# Fitting an antibody to the sheet and tail of a molybdopterin converting factor

The antibody Fv in this study covered a varied surface on molybdopterin converting factor subunit 1 from Halobacillus: a hydrophobic patch of sheet, a glutamate-rich helix, and a C-terminal tail ending in two glycines. Everything said here about structure and binding comes from computational prediction, with nothing measured.

Target: MLNKILFFAELQEKIGKESVEIDVTGKTVKQVKELMDSEHGLVKVHDAMTAINEEFATSDMVIEKDDVVAFIPPVSGG

Starting antibody: VH: QVQLQESGAEVMKPGASVKISCKATGYTFVYSYSEWVKQRPGHGLEWIGEILPKFQGTYYNEKFKGKATFTADTSSNTAYMQLSSLTSEDSAVYYCARSDELPHYWGQGTTLTVSS VL: DIELTQSPATLSVTPGDSVSLSCRASQSIESYLHWYQQKSHESPRLLIKYASTRVSGIPSRFSGSGSGTDFTLSINSVETEDFGMYFCQQVYDQPVTFGGGTKLEIK

This is the structural model for those sequences.
């Protein structure tokens, strides 16, 4: 089960690609951010606004099968 | 092709309010910030702030809090900036910019003149 | 606020010259710096993002370098279409700020 994770702005620049596919079903948004930080060095992902399937998501929301997650940092550092 | 079209030039009296629009055509940006920038003749560029319309994320330069208010209409792909309590210091060209990742598309600018 | 100081204020050159424009930040901004060109009566045009990444469609004669506090925009073999204003912008911390600009003009 792979979820698609979309990156924008400085996150996309730092990771060098628009997206990754990874099994994060059952993890919270917070846990996914921690994983992106630890695996890809995306420290500023913690400042990013999160969407699941193009709708706003809070840090406690749980990722479900086939969900598409987007991390959208402010254009400026926040 | 993507274009940002700002509303037309405005001449206003001190103390009034004005609302500047910025409509994107050619593409709908789900995750794009609308940026707002002020340019006075001879004064360079000042960042006013940004809005992420669908998700209501707003960030203001402290200098413009109380002066500028951002809103957006996602159904028309249009961002708005209202400037209140106008003074001659508000006379400037105002740009909007939008991108998926960075300011990449710029509007043509809206000239605001505040005079008595 | 992070202050960006651009130098020189004006740079007068002949087409074909190679030039360097400086932008200095009041504190480290890592590589969170963008370069813009603005010609008379036009909106700004993004040239370089994140200090050194040339935006698609920008001629290869433009390049950027630097990190931390000292940044350079280089133009190899200036063309007549390159004359205008050049601004740096930091996106490291809020508020986003711009340098005062460098005017590139024909000698």
């Amino acid at each position: 089960m792979l979820n698609k994770i979309l990156f924008f702005a400085e996150l996309q620049e730092k990771i060098g690609k628009e997206s990754v596919e990874i099994d994060v079903t059952g993890k919270t948004v917070k846990q996914v951010k921690e994983l992106m930080d630890s695996e890809h060095g995306l420290v500023k992902v913690h400042d990013a606004m999160t969407a699941i399937n193009e709708e706003f998501a809070t840090s406690d929301m749980v990722i479900e099968k086939d969900d598409v997650v987007a991390f959208i940092p402010p254009v400026s550092g926040g | 092709q993507v274009q940002l079209q700002e509303s037309g030039a405005e001449v206003m009296k001190p103390g009034a309010s004005v609302k500047i629009s910025c409509k994107a055509t050619g593409y709908t940006f789900v995750y794009s910030y609308s940026e707002w920038v002020k340019q006075r003749p001879g004064h360079g560029l000042e960042w006013i702030g940004e809005i992420l319309p669908k998700f209501q994320g707003t960030y203001y330069n402290e200098k413009f809090k109380g002066k500028a208010t951002f809103t957006a209409d996602t159904s028309s792909n249009t961002a708005y900036m209202q400037l209140s309590s106008l003074t001659s210091e508000d006379s400037a060209v105002y740009y909007c910019a939008r991108s998926d990742e960075l300011p990449h598309y710029w509007g043509q600018g809206t000239t605001l003149t505040v005079s008595s | 606020d992070i202050e960006l100081t651009q130098s020189p204020a004006t740079l007068s050159v002949t087409p074909g010259d190679s030039v360097s424009l400086s932008c200095r930040a009041s504190q480290s901004i890592e590589s969170y710096l963008h370069w813009y060109q603005q010609k008379s009566h036009e909106s700004p045009r993004l040239l370089i993002k994140y200090a050194s990444t040339r935006v698609s469609g920008i001629p290869s004669r433009f390049s950027g370098s630097g990190s931390g506090t000292d940044f350079t925009l280089s133009i190899n073999s200036v063309e007549t279409e390159d004359f205008g204003m050049y601004f740096c912008q930091q996106v490291y911390d809020q508020p986003v700020t711009f340098g005062g600009g460098t005017k590139l003009e024909i000698k």

Numbering is sequential along each chain, and antibody residues are labelled heavy or light. Initially, the heavy chain lay over target F8, M49, A51, A70 and I72, the light chain faced target E10 and E13, and the two shared the tail, P73 to G78. Each candidate was built on and compared with the baseline, the best design up to that point.

## The tail and the sheet

The first candidate was light V96S, in CDR-L3, where the valine had rested against target S76. It was predicted to perform better than the starting design and became the baseline. The serine only grazed S76, but heavy W47 now met that residue and heavy E50 hydrogen-bonded to it. A smaller side chain may have let the tail settle between the chains.

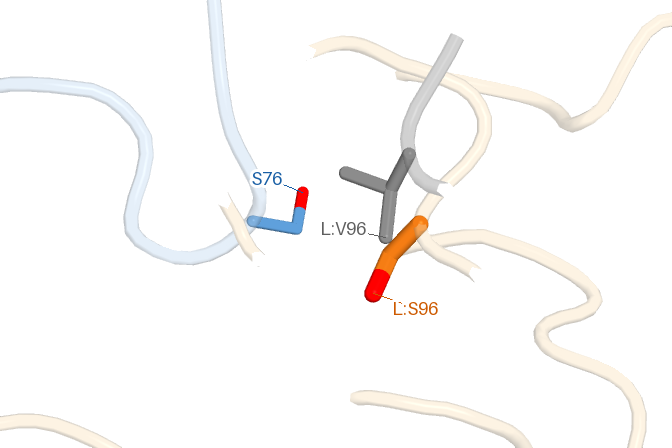
Light V96S beside target S76, with the old side chain in gray, the new one in orange and the target in blue. Dashes in these pictures mark polar contacts in a single prediction; the text follows the consensus of the predictions, so the two can differ.

Next came heavy Y31F+S99T+L102T. Heavy Y31 had covered target F8, A51, E54, A70 and I72, heavy S99 had touched target V75, and heavy L102 had no lasting contact. The modelled antibody plausibly bound far worse. No reliable pose emerged, so the cost of the missing tyrosine hydroxyl could not be separated from that of the CDR-H3 changes.

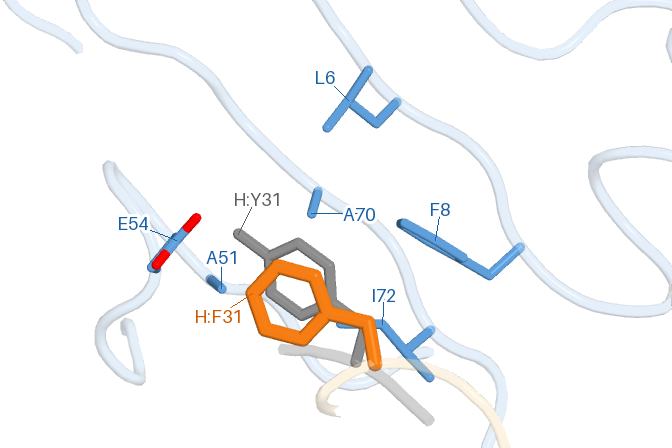
Heavy Y31F with target L6, F8, A51, E54, A70 and I72.

In heavy P53L+Y59D+E101D, the proline had no stable contact, the tyrosine had leaned on target P74, and the glutamate had touched target F8 near the like charge of target E18. The prediction showed a gain in affinity, and all three substitutions joined the baseline. Heavy L53 stayed off the target, heavy D59 skimmed P74, heavy D101 met target A9, and heavy E35 regained its starting contact with target V75. Shortening the acid might have eased repulsion, but the group alone could not establish that.

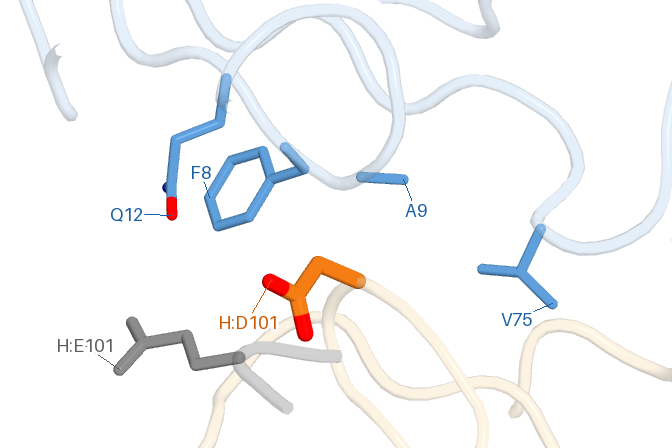
Heavy E101D with target F8, A9, Q12 and V75, the old binder overlaid on the new pose.

Heavy L102I changed a CDR-H3 residue with no consistent target contact. Predicted binding stayed put, as did the baseline. The isoleucine made no steady contact either, so its different branching probably mattered little.

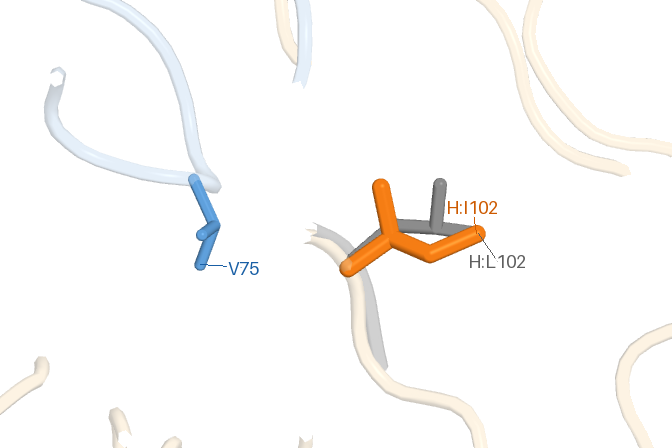
Heavy L102I near target V75.

## The tail and the acidic helix

Heavy Y33R+D100E came with light Y50Q. Heavy Y33 had lain along target P73, P74 and V75, hydrogen-bonding to the P73 backbone, while heavy D100 had brushed target F8 and A9. Light Y50 had covered target A9, E10 and E13 and bonded to the E10 backbone. The combination hindered predicted binding and was dropped. The arginine bonded to the backbone of target I72 and P73, but the glutamate had no stable partner, the glutamine hardly reached the helix, and light T53 lost its bond to E13. New hydrogen bonds apparently did not repay the loss of broad aromatic surfaces.

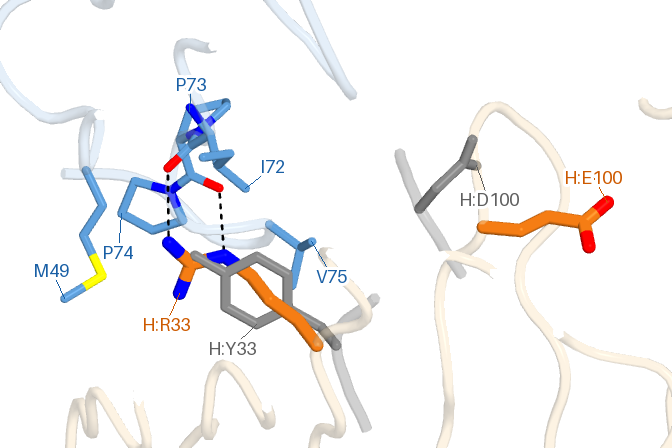
Heavy Y33R+D100E with target M49, I72, P73, P74 and V75.

Light Y50E+V91L+S96F replaced that same helix-facing tyrosine and two residues beside target S76. Light V91 had pressed against S76 and bonded backbone to backbone with target G77, while light S96 had only grazed S76. The model strongly disfavored binding and gave no trustworthy pose. An acid facing target E10 and E13 could have been repelled, and the larger side chains could have crowded the tail.

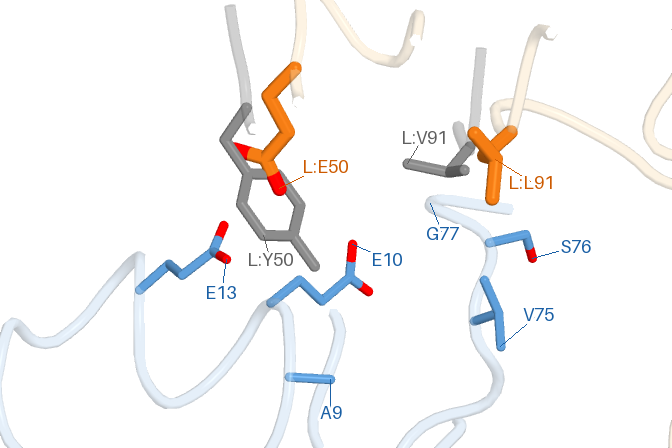
Light Y50E+V91L with target A9, E10, E13, V75, S76 and G77.

## Around heavy CDR-H2 and CDR-H3

Heavy D59S removed an acid that had skimmed target P74. It was predicted to perform on par with the baseline and was not kept. The serine had no lasting contact, suggesting that the aspartate had contributed little directly.

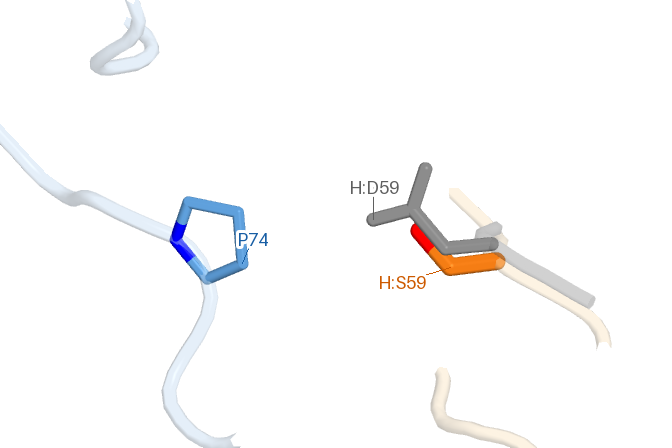
Heavy D59S near target P74.

Heavy D101M replaced the aspartate lying against target A9. The modelled antibody plausibly bound about the same. Methionine reached target F8 and Q12, but neither those contacts nor the removal of charge brought an evident benefit.

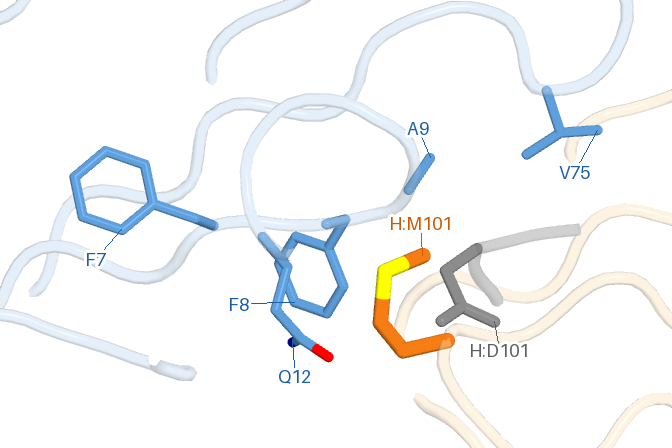
Heavy D101M with target F7, F8, A9, Q12 and V75.

Heavy D101E swapped the same A9-contacting aspartate for the original glutamate. The prediction showed parity in affinity, so the aspartate remained. Glutamate returned to target F8. This reversal suggested that heavy E101D alone had not driven the earlier gain.

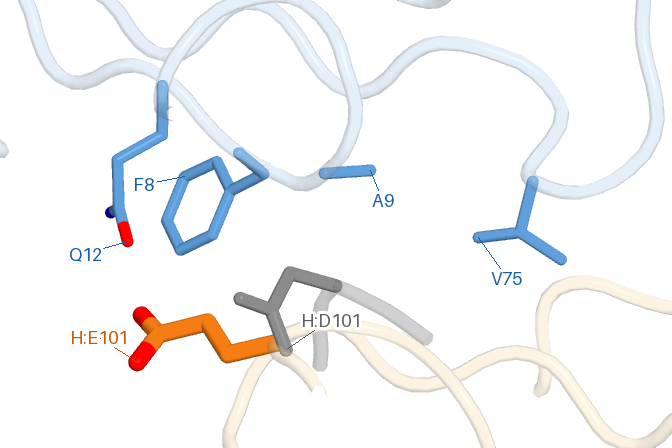
Heavy D101E with target F8, A9, Q12 and V75.

## The light loops and the edge of the sheet

In light Y32F+T53W+D93Y, the tyrosine had touched and hydrogen-bonded to target E10, the threonine had bonded to target E13, and the aspartate had brushed target S76, G77 and G78. Predicted binding fell sharply, with no dependable pose. Removing the hydroxyls that served the helix glutamates was one likely cause, and the added bulk was another.

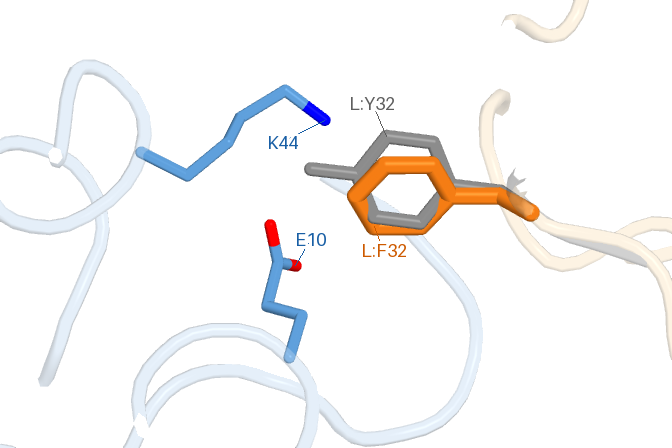
Light Y32F with target E10 and K44, the variant overlaid on the earlier design's pose.

Heavy F55Y added a hydroxyl to the CDR-H2 ring covering target M49, A51, E55 and F56. It was binding-neutral in the model and was not adopted. The tyrosine kept M49 and F56 and bonded to the target E54 backbone, but heavy Y33 lost its bond to target P73 and heavy K54 lost contact with target E54. The gains and losses may have cancelled.

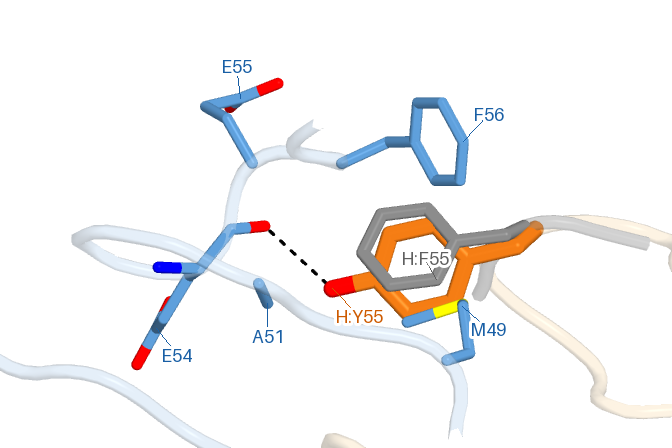
Heavy F55Y with target M49, A51, E54, E55 and F56.

Heavy D101V came with light D93S+S96K. The heavy aspartate had met target A9, the light aspartate had skimmed target S76 to G78, and the serine had sat at the edge of S76. The set heavily disfavored predicted binding, and no convincing pose was found. Since heavy position 101 had tolerated other side chains, a long, charged lysine beside the tail was a reasonable but untested suspect.

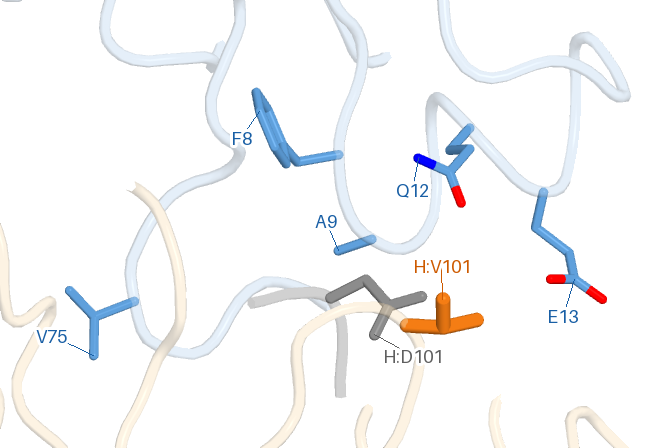
Heavy D101V with target F8, A9, Q12, E13 and V75.

Heavy G57K placed a side chain where glycine had only just reached target M49. It was predicted to outperform the baseline and was carried forward. The lysine settled against M49, while heavy L52 lost that contact. Its long hydrocarbon stem may have suited the methionine, and its charge the generally acidic target, although no new salt bridge appeared.

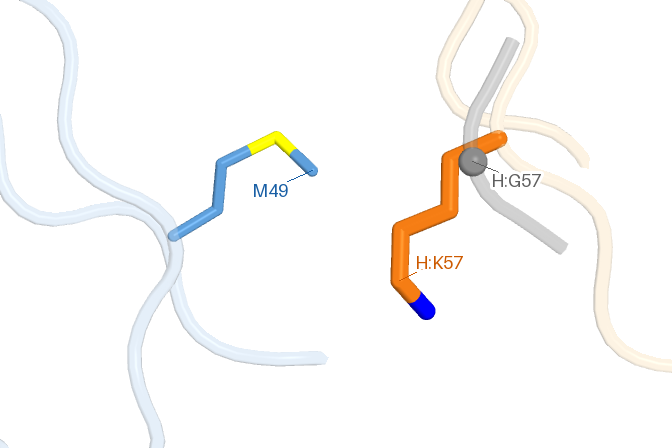
Heavy G57K beside target M49.

## Heavy CDR-H1 and the light-chain rim

Heavy Y31F+S99T was then combined with light Q94L. The tyrosine had covered target F8, A51, E54, A70 and I72, the serine had touched target V75, and the glutamine had lain against target G77, bonding to its backbone. The modelled antibody plausibly bound worse. Phenylalanine kept the same neighbors, but threonine lost V75, and leucine touched target G77 and G78 without a hydrogen bond. Exposed tail backbone probably preferred a polar partner.

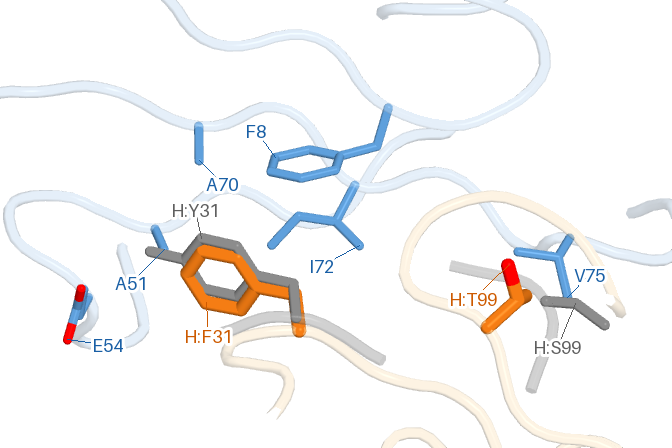
Heavy Y31F+S99T with target F8, A51, E54, A70, I72 and V75.

Another candidate joined heavy Y31F to light S31T+Q94L, changing the same sheet-covering tyrosine and G77-bonding glutamine, plus a serine with no stable contact. The prediction showed a loss in affinity. Phenylalanine again covered the patch, threonine stayed clear, and leucine touched only target G78. Both shared substitutions removed polar groups, and either could have been responsible.

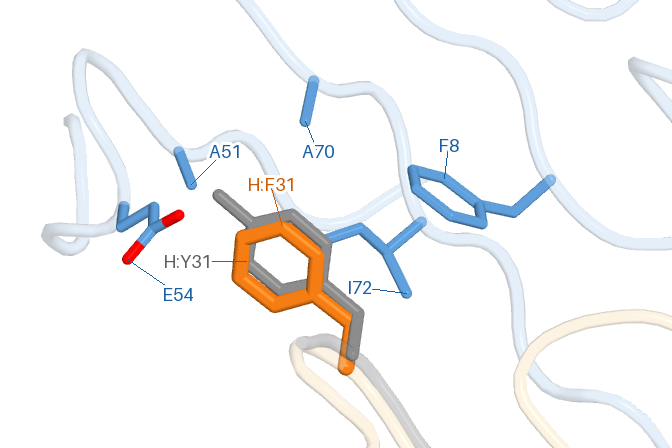
Heavy Y31F with target F8, A51, E54, A70 and I72.

Heavy F29S came with light Y32H. The phenylalanine had no persistent contact, while the tyrosine had rested on and hydrogen-bonded to target E10. Predicted binding went up, and the pair entered the baseline. The serine brushed target F8, and the histidine kept the E10 bond with a smaller ring. These modest contact changes did not explain the gain or show which substitution supplied it.

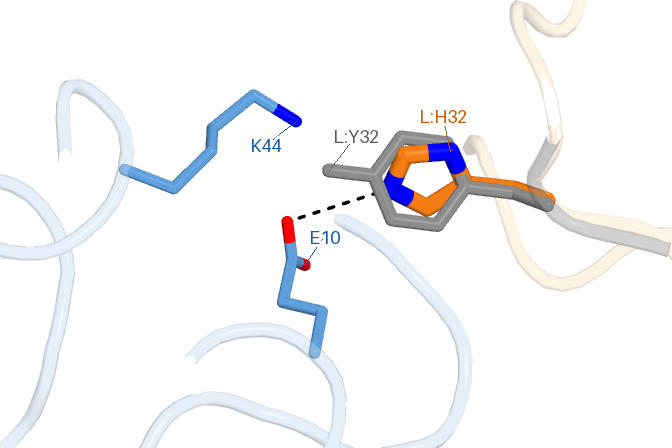
Light Y32H with target E10 and K44.

In light Y50W+Y92F+S96D, light Y50 had covered target A9, E10 and E13 and bonded to the E10 backbone, light Y92 had bonded backbone to backbone with target G78, and light S96 had grazed target S76. The set hindered predicted binding and was discarded. Tryptophan kept the helix contacts but lost the hydrogen bond, phenylalanine preserved the G78 bond, and aspartate pressed on S76. Heavy Y31 also lost a bond to the target E54 backbone, and heavy S99 lost target V75. The missing bonds, or a new acid between the chains, may have been costly.

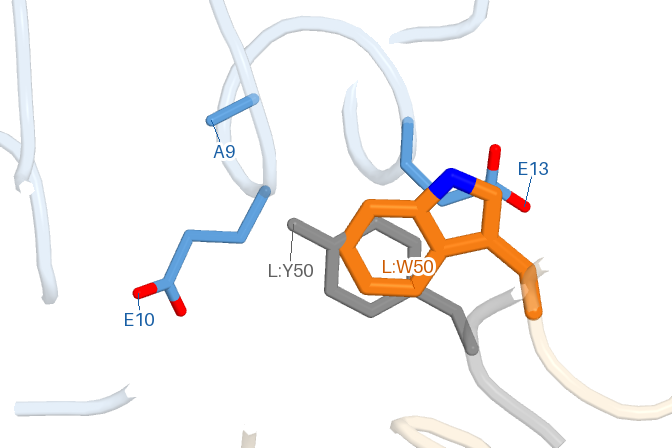
Light Y50W with target A9, E10 and E13.

## The whole interface

The best design carried heavy F29S+P53L+G57K+Y59D+E101D and light Y32H+V96S. It was predicted to bind far better than the starting antibody, with a confidently modelled interface.

Final antibody: VH: QVQLQESGAEVMKPGASVKISCKATGYTSVYSYSEWVKQRPGHGLEWIGEILLKFQKTDYNEKFKGKATFTADTSSNTAYMQLSSLTSEDSAVYYCARSDDLPHYWGQGTTLTVSS VL: DIELTQSPATLSVTPGDSVSLSCRASQSIESHLHWYQQKSHESPRLLIKYASTRVSGIPSRFSGSGSGTDFTLSINSVETEDFGMYFCQQVYDQPSTFGGGTKLEIK

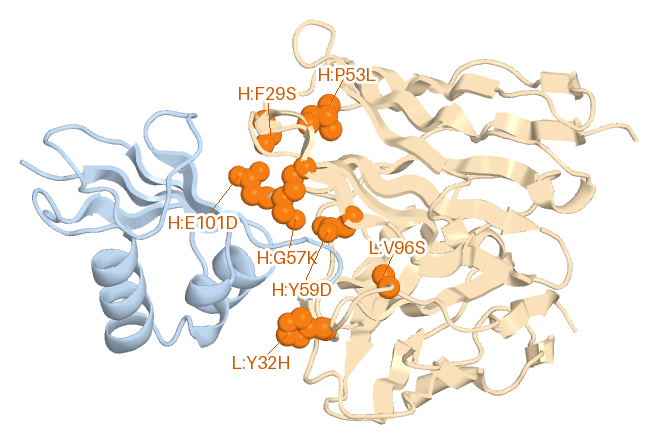
The final complex, with the target in pale blue, the antibody in pale orange and the side chains that differ from the start as orange spheres.

On the sheet, the predictions favored aromatic cover: tyrosine at heavy 31, and phenylalanine or tyrosine at heavy 55, with lysine at heavy 57 against target M49. The helix was best served by hydrogen-bond donors at light H32, Y50 and T53, alongside the salt bridge from light K49 to target E13. The tail suited heavy Y33 along target P73 to V75, polar partners at heavy E50 and light Q94, backbone bonds from light V91 and Y92, and a small serine at light 96.

Heavy positions 59, 101 and 102 tolerated the single substitutions tried. The predictions argued against large or charged residues at light 96, an added acid facing the helix, and stripping polar groups from heavy Y31 or light Q94, although those warnings all came from combined substitutions.